The target is ribosomal RNA small subunit methyltransferase G from a Gammaproteobacteria bacterium. Its binding site is a largely hydrophobic surface formed by several helices and neighboring loops, which a 65-residue minibinder covers with two helices.

Target sequence: MSPESEATLMRHAGLLQHWNRRLNLTAITDPAGVVVQHLLDSLAIAPWVRGGRVLDIGSGGGFPGIPLAIALPQVQFTLLDSRGKRVEFLRHAAATLGFGNVAVVKARVEDYRPDEKFDTLVCRAFASLEEILTLTAHLQEPGTRLLAMKGRSAPDEVRALPARGHRDITVDPVVVPFLDAERHVVRVRFD

Starting binder: MDVDRVLSLFNALLKYLQKFATTPKERKEVKKIAEILLEFLKKYFPGYEFEIIFENGKWRIEKIK

The predicted pose of the binder on its target:
Amino acid sequence: MSPESEATLMRHAGLLQHWNRRLNLTAITDPAGVVVQHLLDSLAIAPWVRGGRVLDIGSGGGFPGIPLAIALPQVQFTLLDSRGKRVEFLRHAAATLGFGNVAVVKARVEDYRPDEKFDTLVCRAFASLEEILTLTAHLQEPGTRLLAMKGRSAPDEVRALPARGHRDITVDPVVVPFLDAERHVVRVRFD
Amino acid sequence: MDVDRVLSLFNALLKYLQKFATTPKERKEVKKIAEILLEFLKKYFPGYEFEIIFENGKWRIEKIK
């Protein structure tokens, strides 16, 4: 690897750590451990990403979108967030790191009207699965896949969903090596 | 997912953390993080072999096959 590529990667790692501190997203007291945990959580869902265009809904500090964009450079990522401070960080990170495959959009997801279909919608689930499905209804085109990262509540949330045609829902466990908490990916396909 | 790109990301993270690891406690934490990253690589890239390398006082991970 060239010295220039190594320098860029080191700046990225620094931005990830600064991002986590600035946004105060967790009760974890070890900043390096928090960055590693967010990074590994994000990368763990990479096997489920499909197609060439991905929307990261409520990207916040860029999780899972930024780690996925780094790991999947052939895939185009749009990082969506409605909060100005978070969008400012995302635009700074994208410009500083020189991503060829990342775009940043400031909008509420329910108001976002993209010109082109997304193949995969991703989000970390602070909202219920039902709320996420409601807010993204206009993005749910045939062939689109939604990936929601959830904890232990995922099977119960799926069982609680109203029966609806034109979608196929699965829950898969995701193992993050050092994380004791249960992780699941909820995968929804829209036909 | 490209194993070489993930490995480069992990080594960039280790380089960054080691710039600020000035105490024995902090250096021990970097070693623990290197071990966590190694376990992730083994889990998600089982067709490859990886080793943690300690060279010039710094940790990095190599793909050896």

All structures and outcomes here are computed, with nothing measured in a laboratory. Each round mutates the baseline, the best binder so far.

## Round 1

Binder Leu9 touches target Leu39, binder Tyr16 meets target Ala13, Gly14 and Gln17, and binder Ile33 contacts target Ala32 and Val36. What does L9E/Y16F/I33F do?

Result: The predicted effect is negative, and the starting design stays. The model cannot place this variant reliably. A charge against target Leu39 may be costly, but no mutation is tested alone.

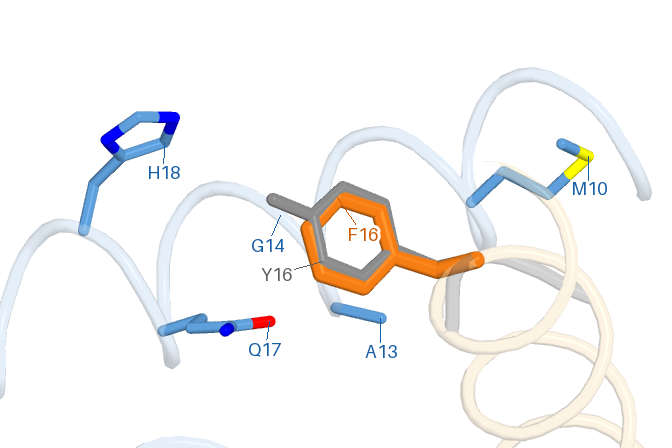
Y16F near target Ala13, Gly14 and Gln17, overlaid on the earlier pose, with the old side chain gray, the new orange and target residues blue. Throughout, dashed lines are the polar contacts of just the one model drawn; the discussion ignores those that don't recur across predictions.

## Round 2

Binder Arg5 hydrogen-bonds to the backbone of target Ile70 and touches Pro73, while binder Phe10 rests against target Leu39, Leu40 and Leu43. How does R5N/F10L fare?

Result: By the model, this variant is far more likely to bind, and it becomes the baseline. Binder Asn5 keeps the hydrogen bond and nestles against target Ile70, while binder Leu10 only grazes the leucines. Binder Asp2 gains a backbone-to-backbone hydrogen bond with target Ala71, and binder Val6 reaches target Leu43 and Ala71. Together, the smaller side chains may let the first helix settle closer.

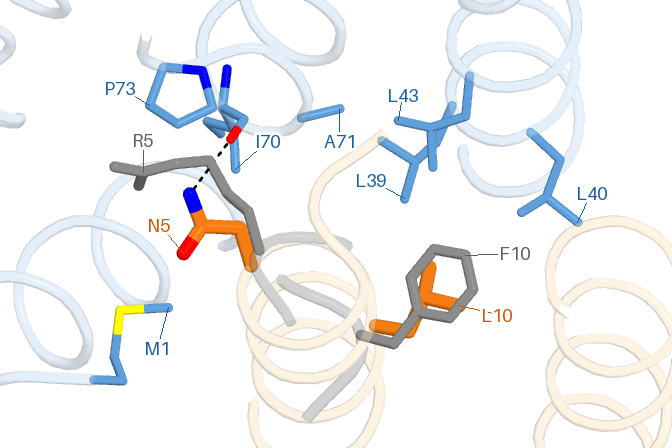
R5N/F10L with target Leu39, Leu40, Leu43 and Ile70.

## Round 3

Binder Tyr16 lies against target Ala13, Gly14 and Gln17, and binder Glu29 against target Thr29. What follows from Y16R/E29S?

Result: The predicted effect is strongly negative, so the baseline holds. No dependable binding geometry emerges. Arginine may be a poor substitute for a ring lying over small residues.

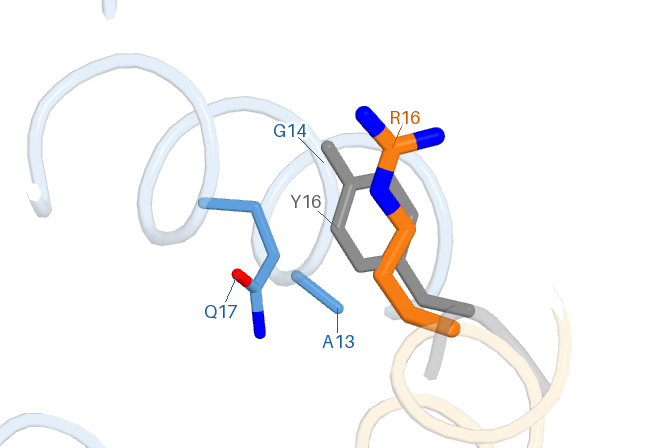
Y16R with target Ala13, Gly14 and Gln17.

## Round 4

Binder Asn5 bonds to target Ile70, and binder Ser8 brushes target Met1 and Leu9. Binder Tyr44 touches target Ala44 and hydrogen-bonds to the backbone of target Val175. What is the effect of N5V/S8Y/Y44W?

Result: The model rates binding far less likely, and the variant is dropped. Its placement is uncertain, though valine's side chain cannot hydrogen-bond as asparagine's can, which may contribute.

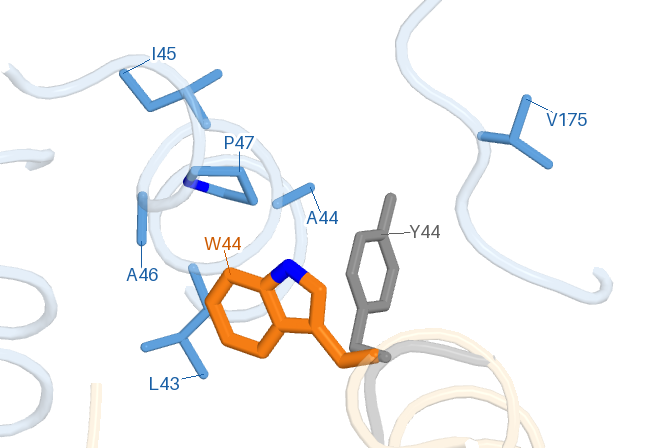
Y44W overlaid on the earlier pose, near target Ala44, Pro47 and Val175.

## Round 5

Binder Asp2 bonds through its backbone to target Ala71 and touches Pro73, while binder Tyr44 meets target Ala44 and Val175. How does D2V/Y44W compare?

Result: A large negative effect is predicted, with no trustworthy structure, and the baseline stays. Both Y44W variants lose, hinting that tryptophan fits poorly, although each carries other mutations.

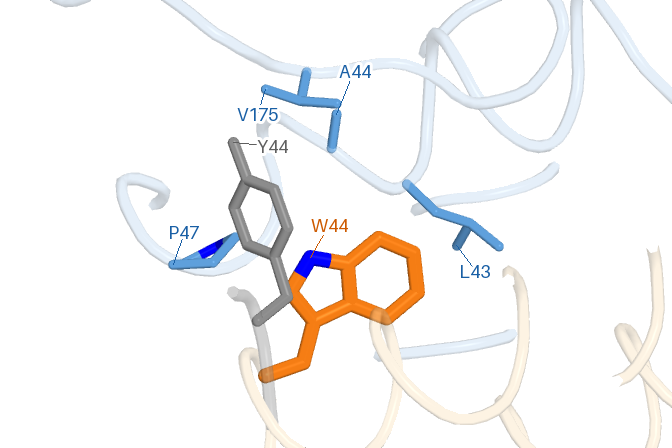
Y44W with target Leu43, Ala44, Pro47 and Val175.

## Round 6

Binder Asn5 bonds to target Ile70. Binder Glu26 touches target Ile28, which binder Phe20 only skims. What happens with N5Q/F20Y/E26P?

Result: This variant is far less likely to bind, by the model, and is discarded. Its contacts are unresolved. Proline may disturb the second helix, or glutamine may be too long to preserve the hydrogen bond.

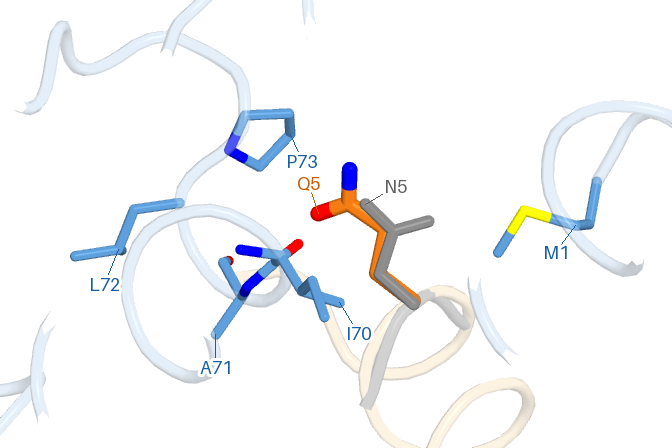
N5Q overlaid on the earlier pose, near target Ile70 and Ala71.

## Round 7

On the binder's second helix, Ile36 touches target Phe178 and Leu37 touches target Leu40. What does I36A/L37I bring?

Result: The predicted effect is positive, and both mutations join the baseline. Binder Ala36 meets target Pro177 and Phe178, while binder Ile37 makes no lasting contact. Binder Leu10 now engages target Leu40 and Leu43, and binder Ile33 gains target Val36, though binder Glu29 leaves target Thr29. Less bulk beside the target loop may allow closer packing elsewhere.

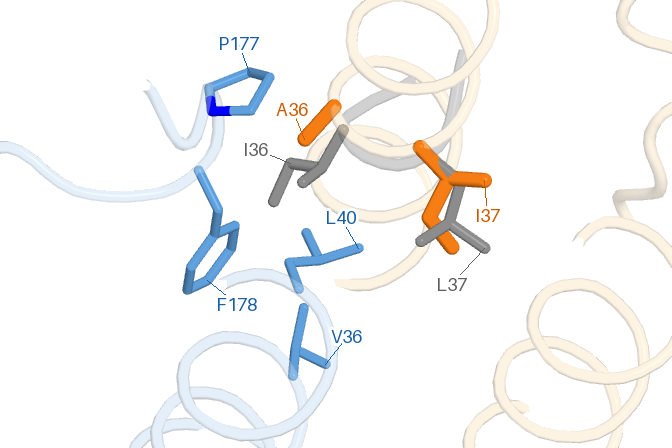
I36A/L37I with target Val36, Leu40, Pro177 and Phe178.

## Round 8

Binder Ser8 grazes target Ser5, Thr8, Leu9 and His12, and binder Leu13 touches target Val36. Binder Phe40 covers target Leu40, Leu43, Ala44 and Pro177. How does S8A/L13A/F40L fare?

Result: Binding becomes less likely in the model, so the baseline stands. Binder Ala8 makes only light contact, Ala13 meets target Leu16, and binder Leu40 merely brushes target Leu40. Binder Val6, Leu10 and Ile33 lose contacts, although its Leu9 and Leu17 gain some. The smaller side chains probably underfill the hydrophobic surface.

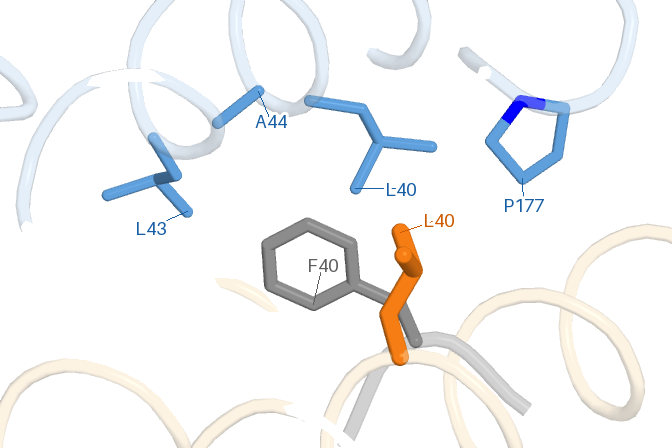
F40L with target Leu40, Leu43, Ala44 and Pro177.

## Round 9

Binder Tyr16 now contacts target Leu16, Gln17 and Asn20, hydrogen-bonding to the last. Binder Glu26 touches target Ile28. What comes of Y16T/E26L?

Result: The predicted effect is negative, and neither mutation is kept. Binder Leu26 retains target Ile28, but binder Thr16 only skims target Ala13, Leu16 and Gln17. Threonine seems too short to replace tyrosine's packing and hydrogen bond.

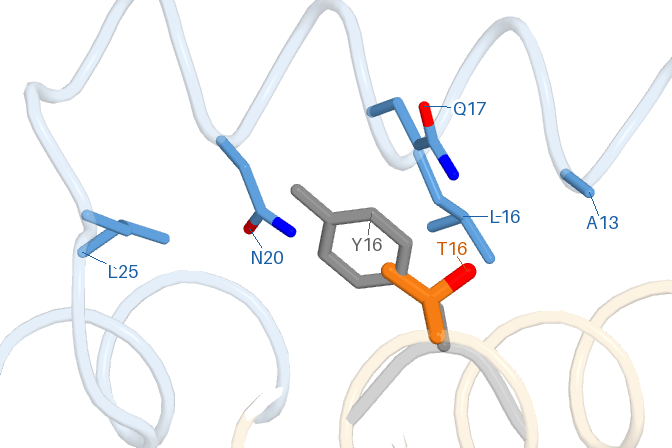
Y16T with target Leu16, Gln17 and Asn20.

## Round 10

Binder Tyr16 engages target Leu16, Gln17 and Asn20, while binder Phe20 grazes target Ile28. What about Y16R/F20L?

Result: The model finds binding far less likely, leaving the baseline unchanged. Binder Arg16 makes only glancing contact with target Met10, Ala13, Gly14 and Gln17, as binder Leu20 does with target Gln17. Length alone apparently cannot replace the tyrosine ring, though F20L may share the cost.

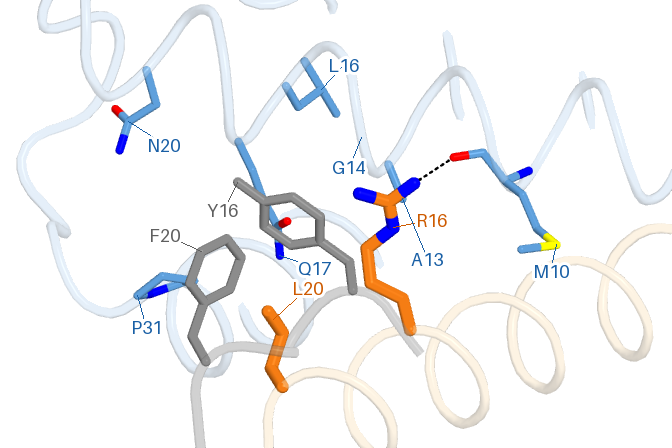
Y16R/F20L with target Met10, Ala13, Gln17 and Asn20.

## Round 11

Binder Met1 touches target Ala46 and Ala71, binder Asn5 bonds to target Ile70, and binder Tyr44 rests on target Ala44 and Pro47. What does M1Y/N5Y/Y44R do?

Result: The predicted effect is strongly negative, and the variant is set aside without a reliable placement. The new rings may crowd the region around target Ile70, and arginine may suit its nonpolar neighbors poorly.

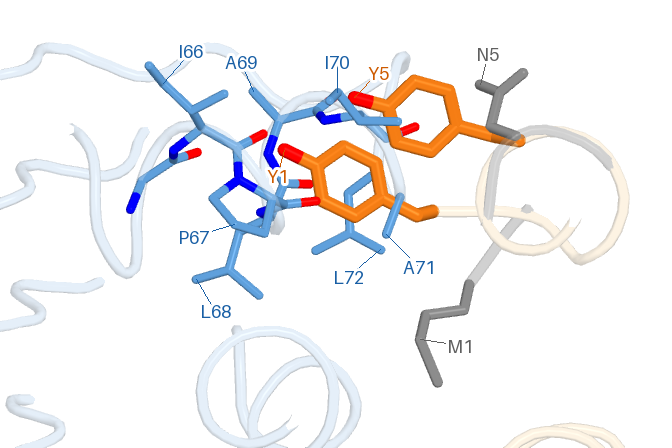
M1Y/N5Y overlaid on the earlier pose, near target Pro67, Ile70 and Ala71.

## Round 12

Binder Glu26 and, faintly, Phe20 touch target Ile28, while binder Ala36 meets target Pro177 and Phe178. How does F20V/E26W/A36Y compare?

Result: It is less likely to bind, by the model, and is not kept. Binder Val20 reaches target Pro31 and Ala32, binder Trp26 packs broadly and hydrogen-bonds to target Asp30, and binder Tyr36 meets target Leu40 and Val175 through Pro177. However, the binder shifts, and its Met1 and Asp2 lose target Ala71. Binder Asn5 gains a bond to that alanine but loses packing against target Ile70. These losses may outweigh the gains.

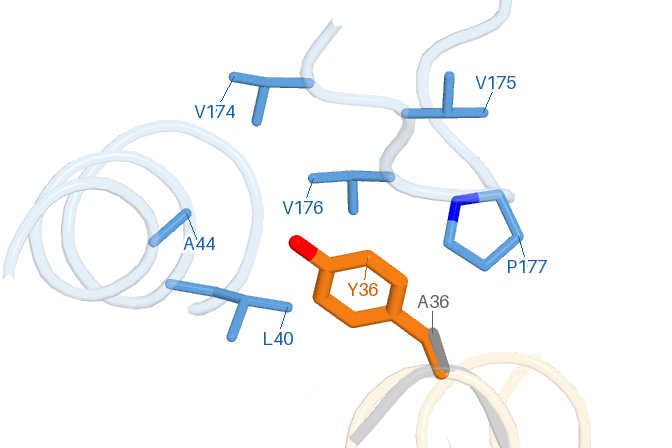
A36Y near target Leu40, Val175 and Pro177, with the old binder overlaid on the new pose.

## Round 13

Binder Asn5 hydrogen-bonds to target Ile70, and binder Tyr16 to target Asn20. What follows from N5K/Y16F?

Result: A large negative effect is predicted, and the baseline remains. The model settles on no clear arrangement. Phenylalanine lacks the hydroxyl and lysine has a different reach, so either bond could suffer.

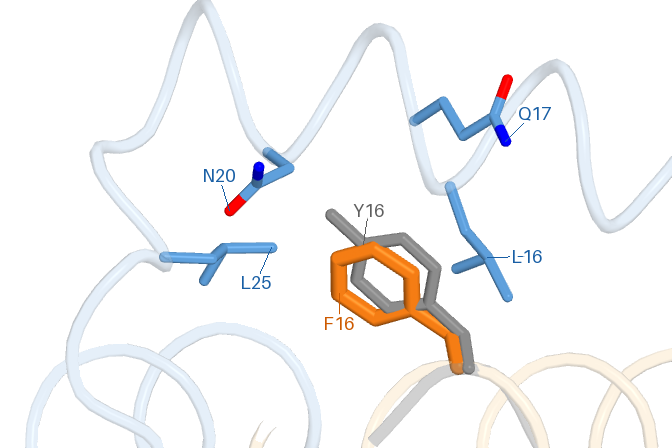
Y16F overlaid on the earlier pose, near target Leu16, Gln17 and Asn20.

## Round 14

Binder Leu13 touches target Val36, binder Glu26 meets target Ile28, and binder Phe40 covers target Leu40, Leu43, Ala44 and Pro177. What happens with L13I/E26D/F40W?

Result: By the model, binding is far less likely, and the mutations are dropped. No reliable contacts are available to explain it, though tryptophan might overfill the space phenylalanine occupies.

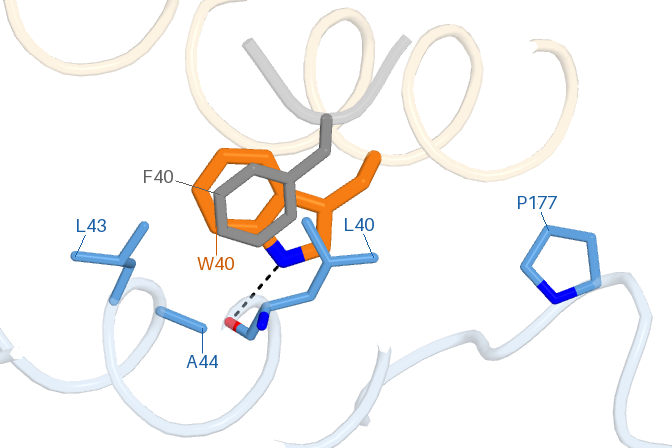
F40W with target Leu40, Leu43, Ala44 and Pro177.

## Round 15

Binder Asn5 bonds to target Ile70, and binder Ala12 sits against target Leu9 and His12. How does N5F/A12T fare?

Result: The predicted effect is strongly negative, with an uncertain complex, so the baseline holds. Phenylalanine lacks asparagine's polar amide, and branched threonine favors helices less than alanine does. Either could matter.

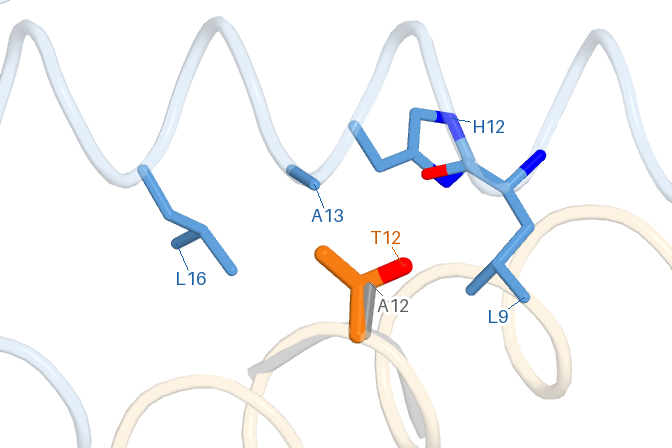
A12T overlaid on the earlier pose, near target Leu9 and His12.

## Round 16

Binder Leu13 touches target Val36, binder Glu35 has no consistent partner, and binder Glu39 meets target Pro177. What does L13W/E35K/E39M do?

Result: The variant is more likely to bind, by the model, and becomes the baseline. Binder Trp13 spans target Ala13, Leu16, Pro31, Val34, Val35 and Leu39. Binder Lys35 reaches target Phe178 as binder Ile33 leaves it, binder Met39 keeps target Pro177, and binder Leu9 gains target Pro67. The large ring plausibly fills a hydrophobic hollow, but its contribution is not isolated.

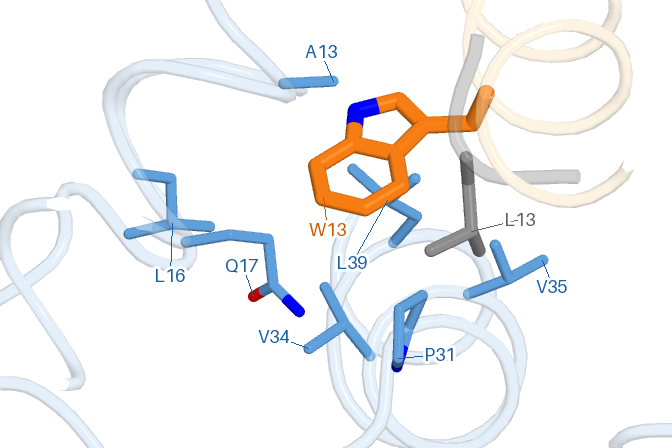
L13W with target Ala13, Leu16, Pro31, Val34, Val35 and Leu39.

## Round 17

Binder Met1 contacts target Ala46 and Ala71, and binder Ala12 touches target Leu9. What comes of M1L/A12Y?

Result: The model predicts a large negative effect and cannot position the variant with confidence, so the baseline stays. Tyrosine may be too bulky where alanine lies against the target helix.

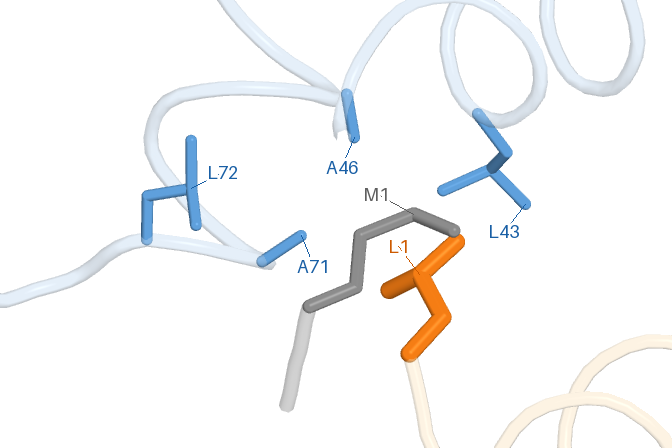
M1L with target Leu43, Ala46, Ala71 and Leu72.

## What the target wants

The best design comes from round 16 and carries R5N/F10L/L13W/E35K/I36A/L37I/E39M. By the model, it is far more likely to bind than the start, and its interface is confidently predicted.

Final binder: MDVDNVLSLLNAWLKYLQKFATTPKERKEVKKIAKAILMFLKKYFPGYEFEIIFENGKWRIEKIK

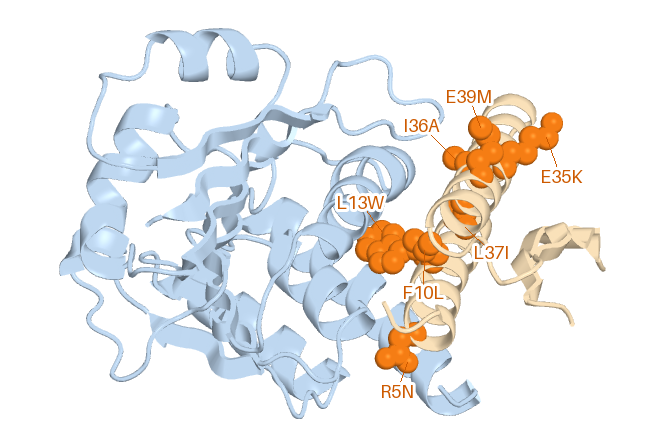
The final complex, with the target pale blue, the binder pale orange and side chains that differ from the start as orange spheres.

The predictions favor a hydrophobic interface with hydrogen bonds at one end, where binder Asp2 and compact, polar Asn5 engage the backbone of target Ala71 and Ile70. Along the binder's first helix, they favor aliphatic Val6, Leu9 and Leu10 over the target's leucine patch, small Ala12, large aromatic Trp13 and the ring of Tyr16. On the binder's second helix, they favor small Ala36 beside target Pro177 and Phe178, with binder Lys35 and Met39 alongside, and aromatic binder Phe40 and Tyr44 around target Ala44.

The predictions disfavor variants that replace binder Asn5, Tyr16 or Tyr44, resize Phe40, enlarge Ala12 or Ala36, or put a charge at position 9. Since every round combines mutations, these preferences are inferences about each position.